Nanobody side chains at a charged loop surface of SixA

How do you bind a surface made mostly of loops, where acidic and basic side chains surround a phenylalanine? The ring offers nonpolar contact, but its charged neighbours are costly to strip of water. That is the problem at this site on the phosphohistidine phosphatase SixA from Rhodobacterales. All structures and outcomes here are computed predictions, untested by experiment.

Target: MTLRLILMRHAKSGWDDPSLSDHERPLNKRGRQSATALGVWLRREGYFPDLVLCSDAVRTRETLDRLNLETEARVLSALYLAPPGILLQHLHQSEQMPTVLMIAHNPGIAAFAAAMIAAPGDTDFRRYPTGATSVIDLPIADWERAKTGNGSLADFIIPRQLI

Starting nanobody: QVQLVESGGGLVQAGGSLRLSCAASGFTLKTVPMRWYRQAPGKEREWVAAIYSRNDETYYADSVKGRFTISRDNAKNTVYLQMNSLKPEDTAVYYCNVNVKISPGKWKVYWGQGTQVTVSA

Numbering runs sequentially along each chain, with no antibody scheme. In the starting model, binder Arg35, Trp47, Ala50 and Tyr52 surround target Phe48, while CDR3 reaches target Asp50, Thr71, Glu72 and Glu95. Every change is made in the binder, and the parent is always the best design so far.

The p.Tyr59Arg + p.Lys106Arg + p.Trp107Tyr variant is set against the parent, and its predicted binding is far inferior. In the parent, Tyr59 lies against target Arg43 and Arg44, Lys106 pairs with target Glu95, and Trp107 covers target Thr71 and Glu72. The variant cannot be placed reliably. An arginine facing two arginines may be repelled, but the changes cannot be judged separately.

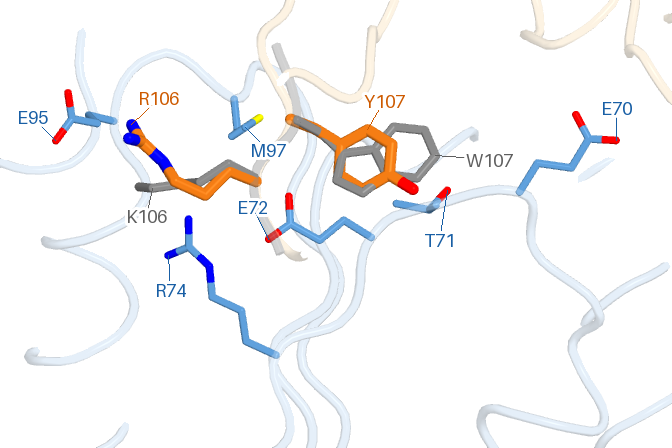
Close-up of p.Trp107Tyr + p.Lys106Arg, with old side chains gray, new ones orange, and target residues including Glu72, Arg74 and Glu95 blue. In every panel, a dashed line is a polar contact in that particular model; some don't hold up in repeat predictions, and the text doesn't count them.

In silico, p.Gly105Asp should raise affinity for the target. This CDR3 position only grazes target Glu72 before and after, so the contacts do not explain the gain. Perhaps replacing a flexible glycine steadies the loop. Asp105 is carried forward.

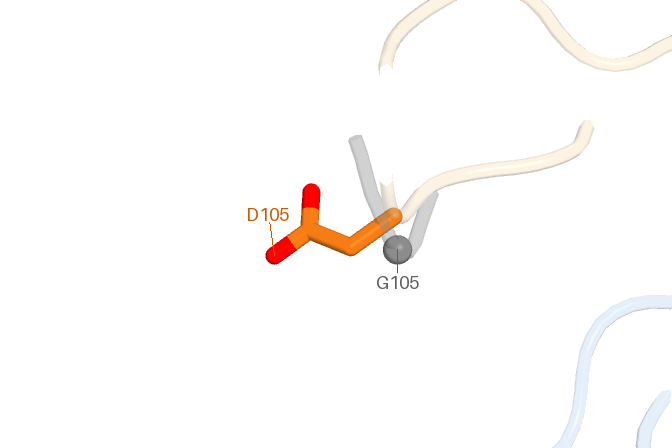
The p.Gly105Asp change, with no target residue near enough to draw.

What p.Ala50Val + p.Tyr52Lys does, basically, is reduce predicted binding sharply. In the parent's CDR2, Ala50 touches target Phe48, while Tyr52 rests against target Arg43 and Glu70 and hydrogen-bonds to the target's Asn68 backbone. No trustworthy complex emerges for the variant. Valine might crowd the phenylalanine, or lysine might sit poorly beside the arginine. The parent stays.

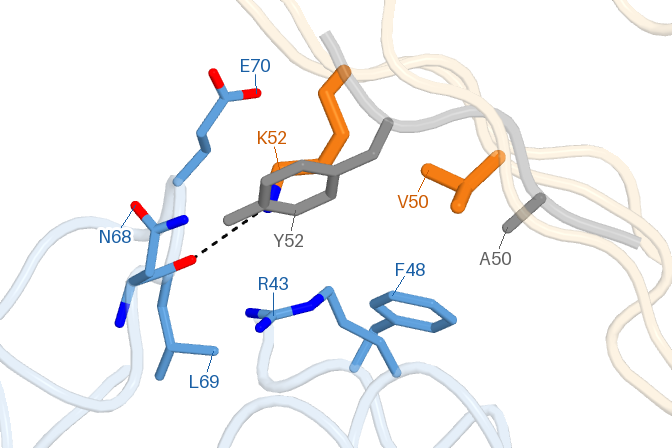
The p.Ala50Val + p.Tyr52Lys changes beside target Arg43, Phe48, Asn68 and Glu70.

Compared with the parent, p.Asn99Phe + p.Lys106His is predicted to bind much worse. Asn99 in CDR3 hydrogen-bonds to target Thr71 and the target's Asp50 backbone, which a phenyl ring cannot do. Histidine, mostly neutral, is also a poor substitute in the salt bridge to target Glu95. Either loss could matter, but the variant's placement is too uncertain to tell.

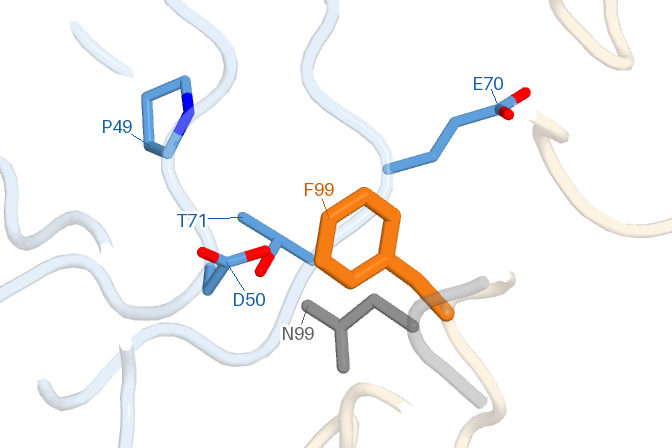
The p.Asn99Phe change, laid onto the parent's pose, near target Asp50 and Thr71.

By computation, p.Lys106Val should lower affinity greatly. The lysine's salt bridge to target Glu95 disappears, and valine merely brushes target Glu72. The lost charge pair is one possible cause; another is that a beta-branched residue suits this stretch of CDR3 badly. Lys106 stays.

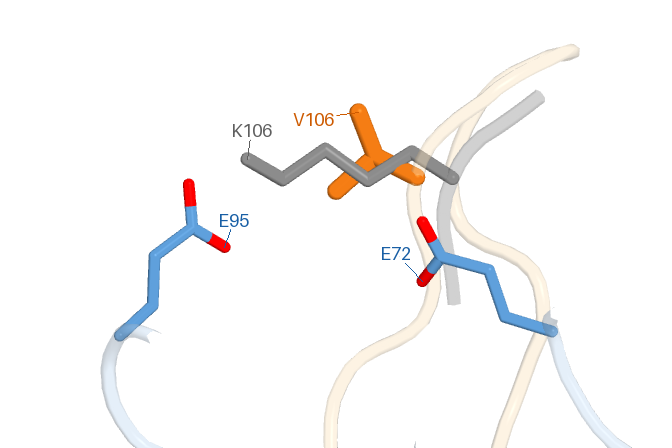
The p.Lys106Val change with target Glu72 and Glu95.

What p.Lys30Arg does is leave predicted binding as it was. Neither side chain at this CDR1 position makes lasting contact with the target, and the charge is conserved. The change is not kept.

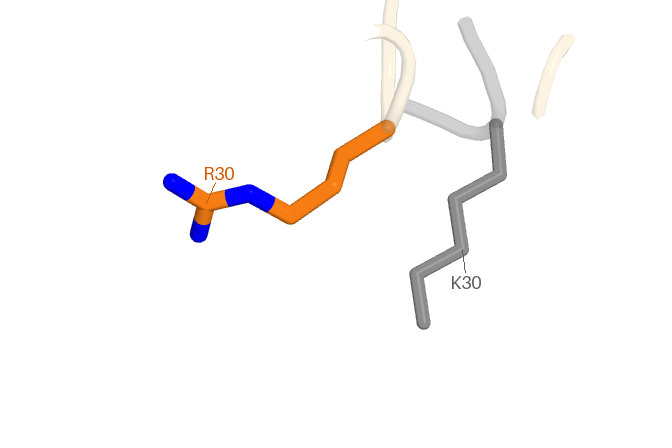
The p.Lys30Arg change, with no target residue within drawing range.

Set against the parent, p.Ser53Trp has far weaker modelled binding. Ser53 in CDR2 hydrogen-bonds to target Glu70, which tryptophan hardly reaches. Salt bridges from binder Arg35 to target Asp50 and from binder Arg54 to target Glu70 also vanish, and binder Asn99 switches its backbone partner from target Asp50 to Glu70. The bulky ring seems to push the interface out of register, and it is dropped.

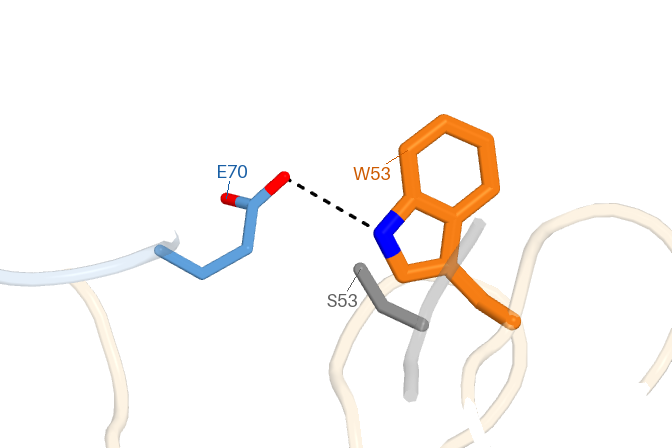
The p.Ser53Trp change next to target Glu70.

In silico, p.Tyr52Leu + p.Asn55Asp should raise affinity. Leucine gives up the tyrosine's hydrogen bond to the target's Asn68 backbone and only skims target Arg43, Phe48 and Glu70. Position 55 has no persistent contact either way. However, binder Ser53 gains a backbone hydrogen bond to target Glu70, while binder Arg54 nears the like charge of target Arg43. A smaller residue at 52 may let CDR2 settle closer, though neither change is isolated. Both enter the parent.

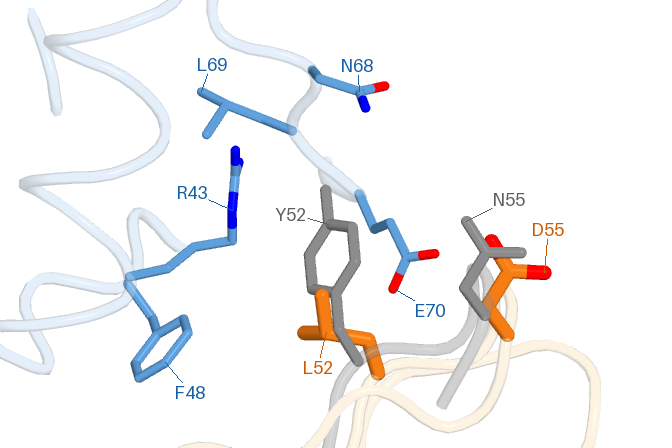
The p.Tyr52Leu + p.Asn55Asp changes with target Arg43, Phe48, Asn68 and Glu70.

Basically, p.Ser53Val leaves expected binding unchanged. Valine keeps the backbone hydrogen bond to target Glu70 and replaces the hydroxyl's bond with packing. Binder Lys101 and Trp107 gain polar contacts with target Glu72, while binder Asn99 loses target Thr71. Binder Lys106 leaves both target Glu95 and the like-charged Arg74, which suggests its salt bridge can be traded for other contacts. The parent keeps serine.

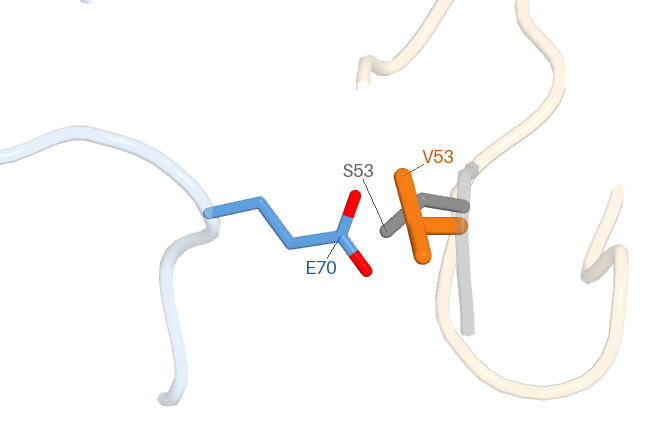
The p.Ser53Val change next to target Glu70.

The p.Pro33Leu + p.Lys101Gln variant is indistinguishable from the parent in predicted binding. In CDR1, proline touches target Glu70, whereas leucine reaches target Phe48, and binder Leu52 closes up against the glutamate. Position 101 holds no stable contact in either form. This looks like an even exchange, and neither change is adopted.

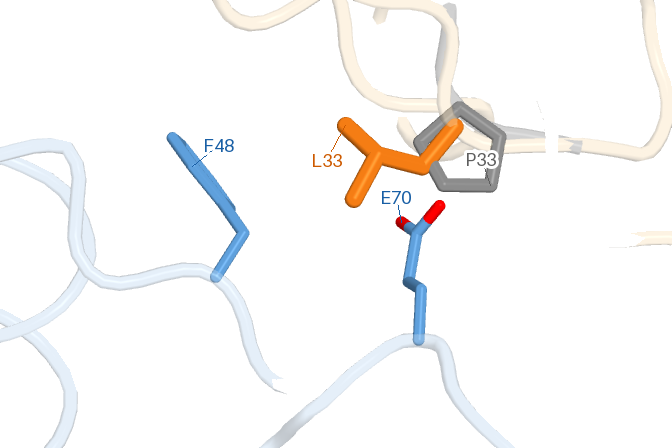
The p.Pro33Leu change with target Phe48 and Glu70.

In the model, p.Asn99Ala should lower affinity steeply. Alanine loses the hydrogen bonds to target Thr71 and the target's Asp50 backbone and offers nothing in return. Since this change comes alone, it is good evidence that the amide anchors CDR3. Asn99 stays.

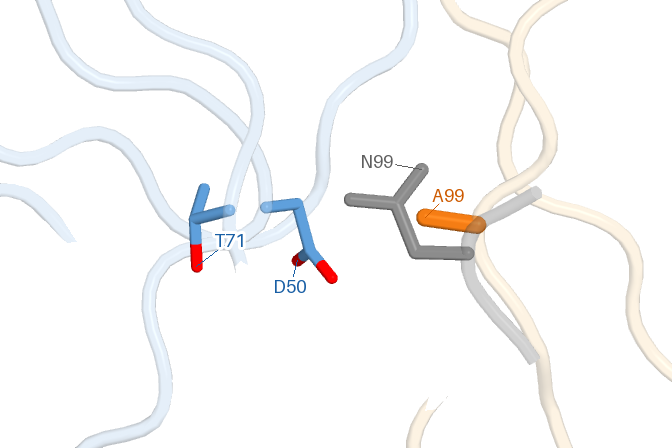
The p.Asn99Ala change with target Asp50 and Thr71.

What p.Arg35Ala + p.Asn99Ser does is cut predicted binding severely. Arg35 in CDR1 lies along target Phe48 and forms a salt bridge with target Asp50, serving both kinds of chemistry at this site. Alanine has neither the reach nor the charge, and serine may be too short for the bonds Asn99 makes. The variant has no dependable binding geometry, and the blame cannot be divided.

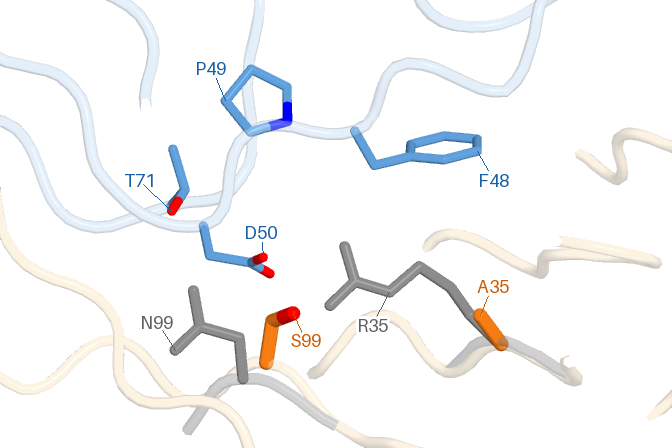
The p.Arg35Ala + p.Asn99Ser changes, laid onto the parent's pose, near target Phe48, Asp50 and Thr71.

Against the parent, p.Tyr59Phe + p.Asp105Thr shows about equal computed binding. Phenylalanine lies against target Arg43 and Arg44 as tyrosine does, and threonine, like aspartate, only grazes target Glu72. Unless the effects cancel, neither the hydroxyl at 59 nor the charge at 105 seems essential. The parent is retained.

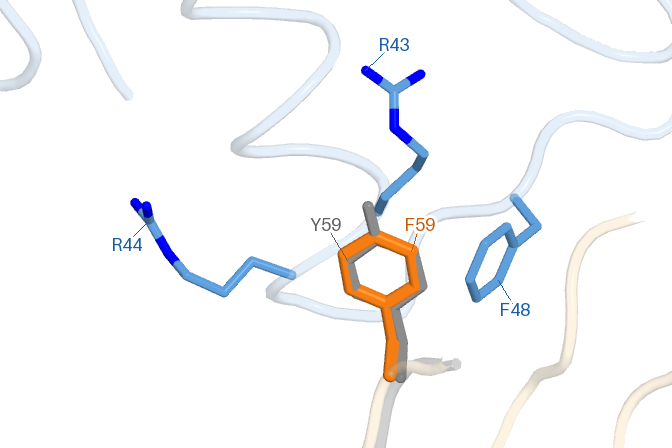
The p.Tyr59Phe change with target Arg43, Arg44 and Phe48.

In silico, p.Asn99His + p.Trp107Tyr should lower affinity by a wide margin. Histidine touches and hydrogen-bonds to target Asp50 but does not reproduce the asparagine's bonds to that residue's backbone and to target Thr71. Tyrosine keeps the tryptophan's contacts with target Thr71 and Glu72 but misses Glu70. Binder Val109 also comes away from target Asp50 and Pro98, suggesting that CDR3 seats less well. Both changes are discarded.

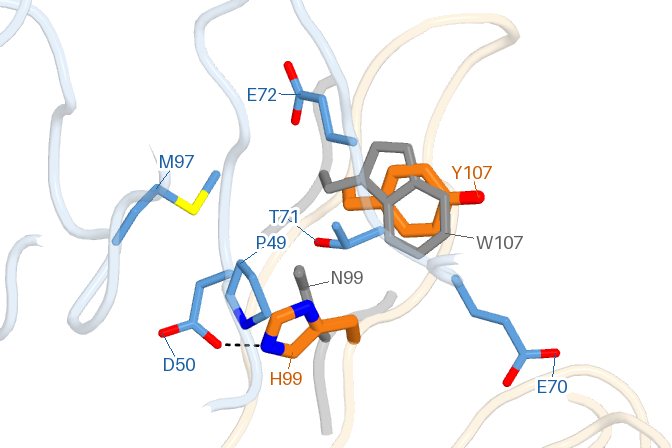
The p.Asn99His + p.Trp107Tyr changes with target Asp50, Glu70, Thr71 and Glu72.

What p.Pro33Leu + p.Ser53Gly + p.Glu57Gln does, basically, is boost predicted binding. Leu33 keeps the proline's contact with target Glu70 and adds target Phe48. Gly53 loses the hydroxyl but retains the backbone bond to that glutamate, and binder Leu52 settles against target Arg43. Position 57 makes no lasting contact before or after. Leu33 brings no gain alongside Gln101, so glycine may make room for it here, or removing the charge at 57 may help. All three changes are kept.

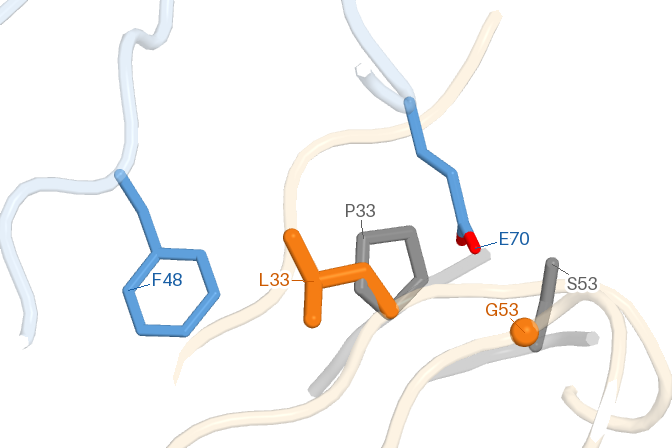
The p.Pro33Leu + p.Ser53Gly changes with target Phe48 and Glu70.

The best design overall is therefore p.Pro33Leu + p.Tyr52Leu + p.Ser53Gly + p.Asn55Asp + p.Glu57Gln + p.Gly105Asp. It is predicted to bind far better than the starting nanobody, with a confidently modelled interface.

Final sequence: QVQLVESGGGLVQAGGSLRLSCAASGFTLKTVLMRWYRQAPGKEREWVAAILGRDDQTYYADSVKGRFTISRDNAKNTVYLQMNSLKPEDTAVYYCNVNVKISPDKWKVYWGQGTQVTVSA

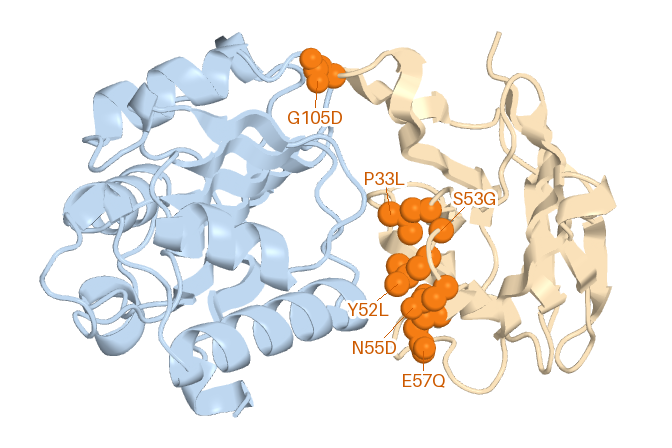
The whole final complex, with the target pale blue, the binder pale orange, and side chains that differ from the start as orange spheres.

For this target, the predictions favor enclosing its Phe48 with binder Leu33, Trp47, Ala50 and Arg35, whose charge also meets target Asp50. They favor asparagine at binder position 99, bonding to target Thr71 and the Asp50 backbone; every variant that replaces it fares far worse. Backbone hydrogen bonds run from binder Gly53 and Arg54 to target Glu70, where the arginine adds a salt bridge, and from binder Trp107 to target Glu72.

Elsewhere on the binder, they favor an aromatic ring at 59 against the target's helical arginines, leucine at 52, a small residue at 53, lysine at 106, and aspartate or probably threonine over glycine at 105. They argue against a bulky ring at 53 and valine at 106. Replacing Arg35 or Trp107, enlarging Ala50, or putting positive charge at 52 or 59 also looks risky, although that evidence comes only from combined changes.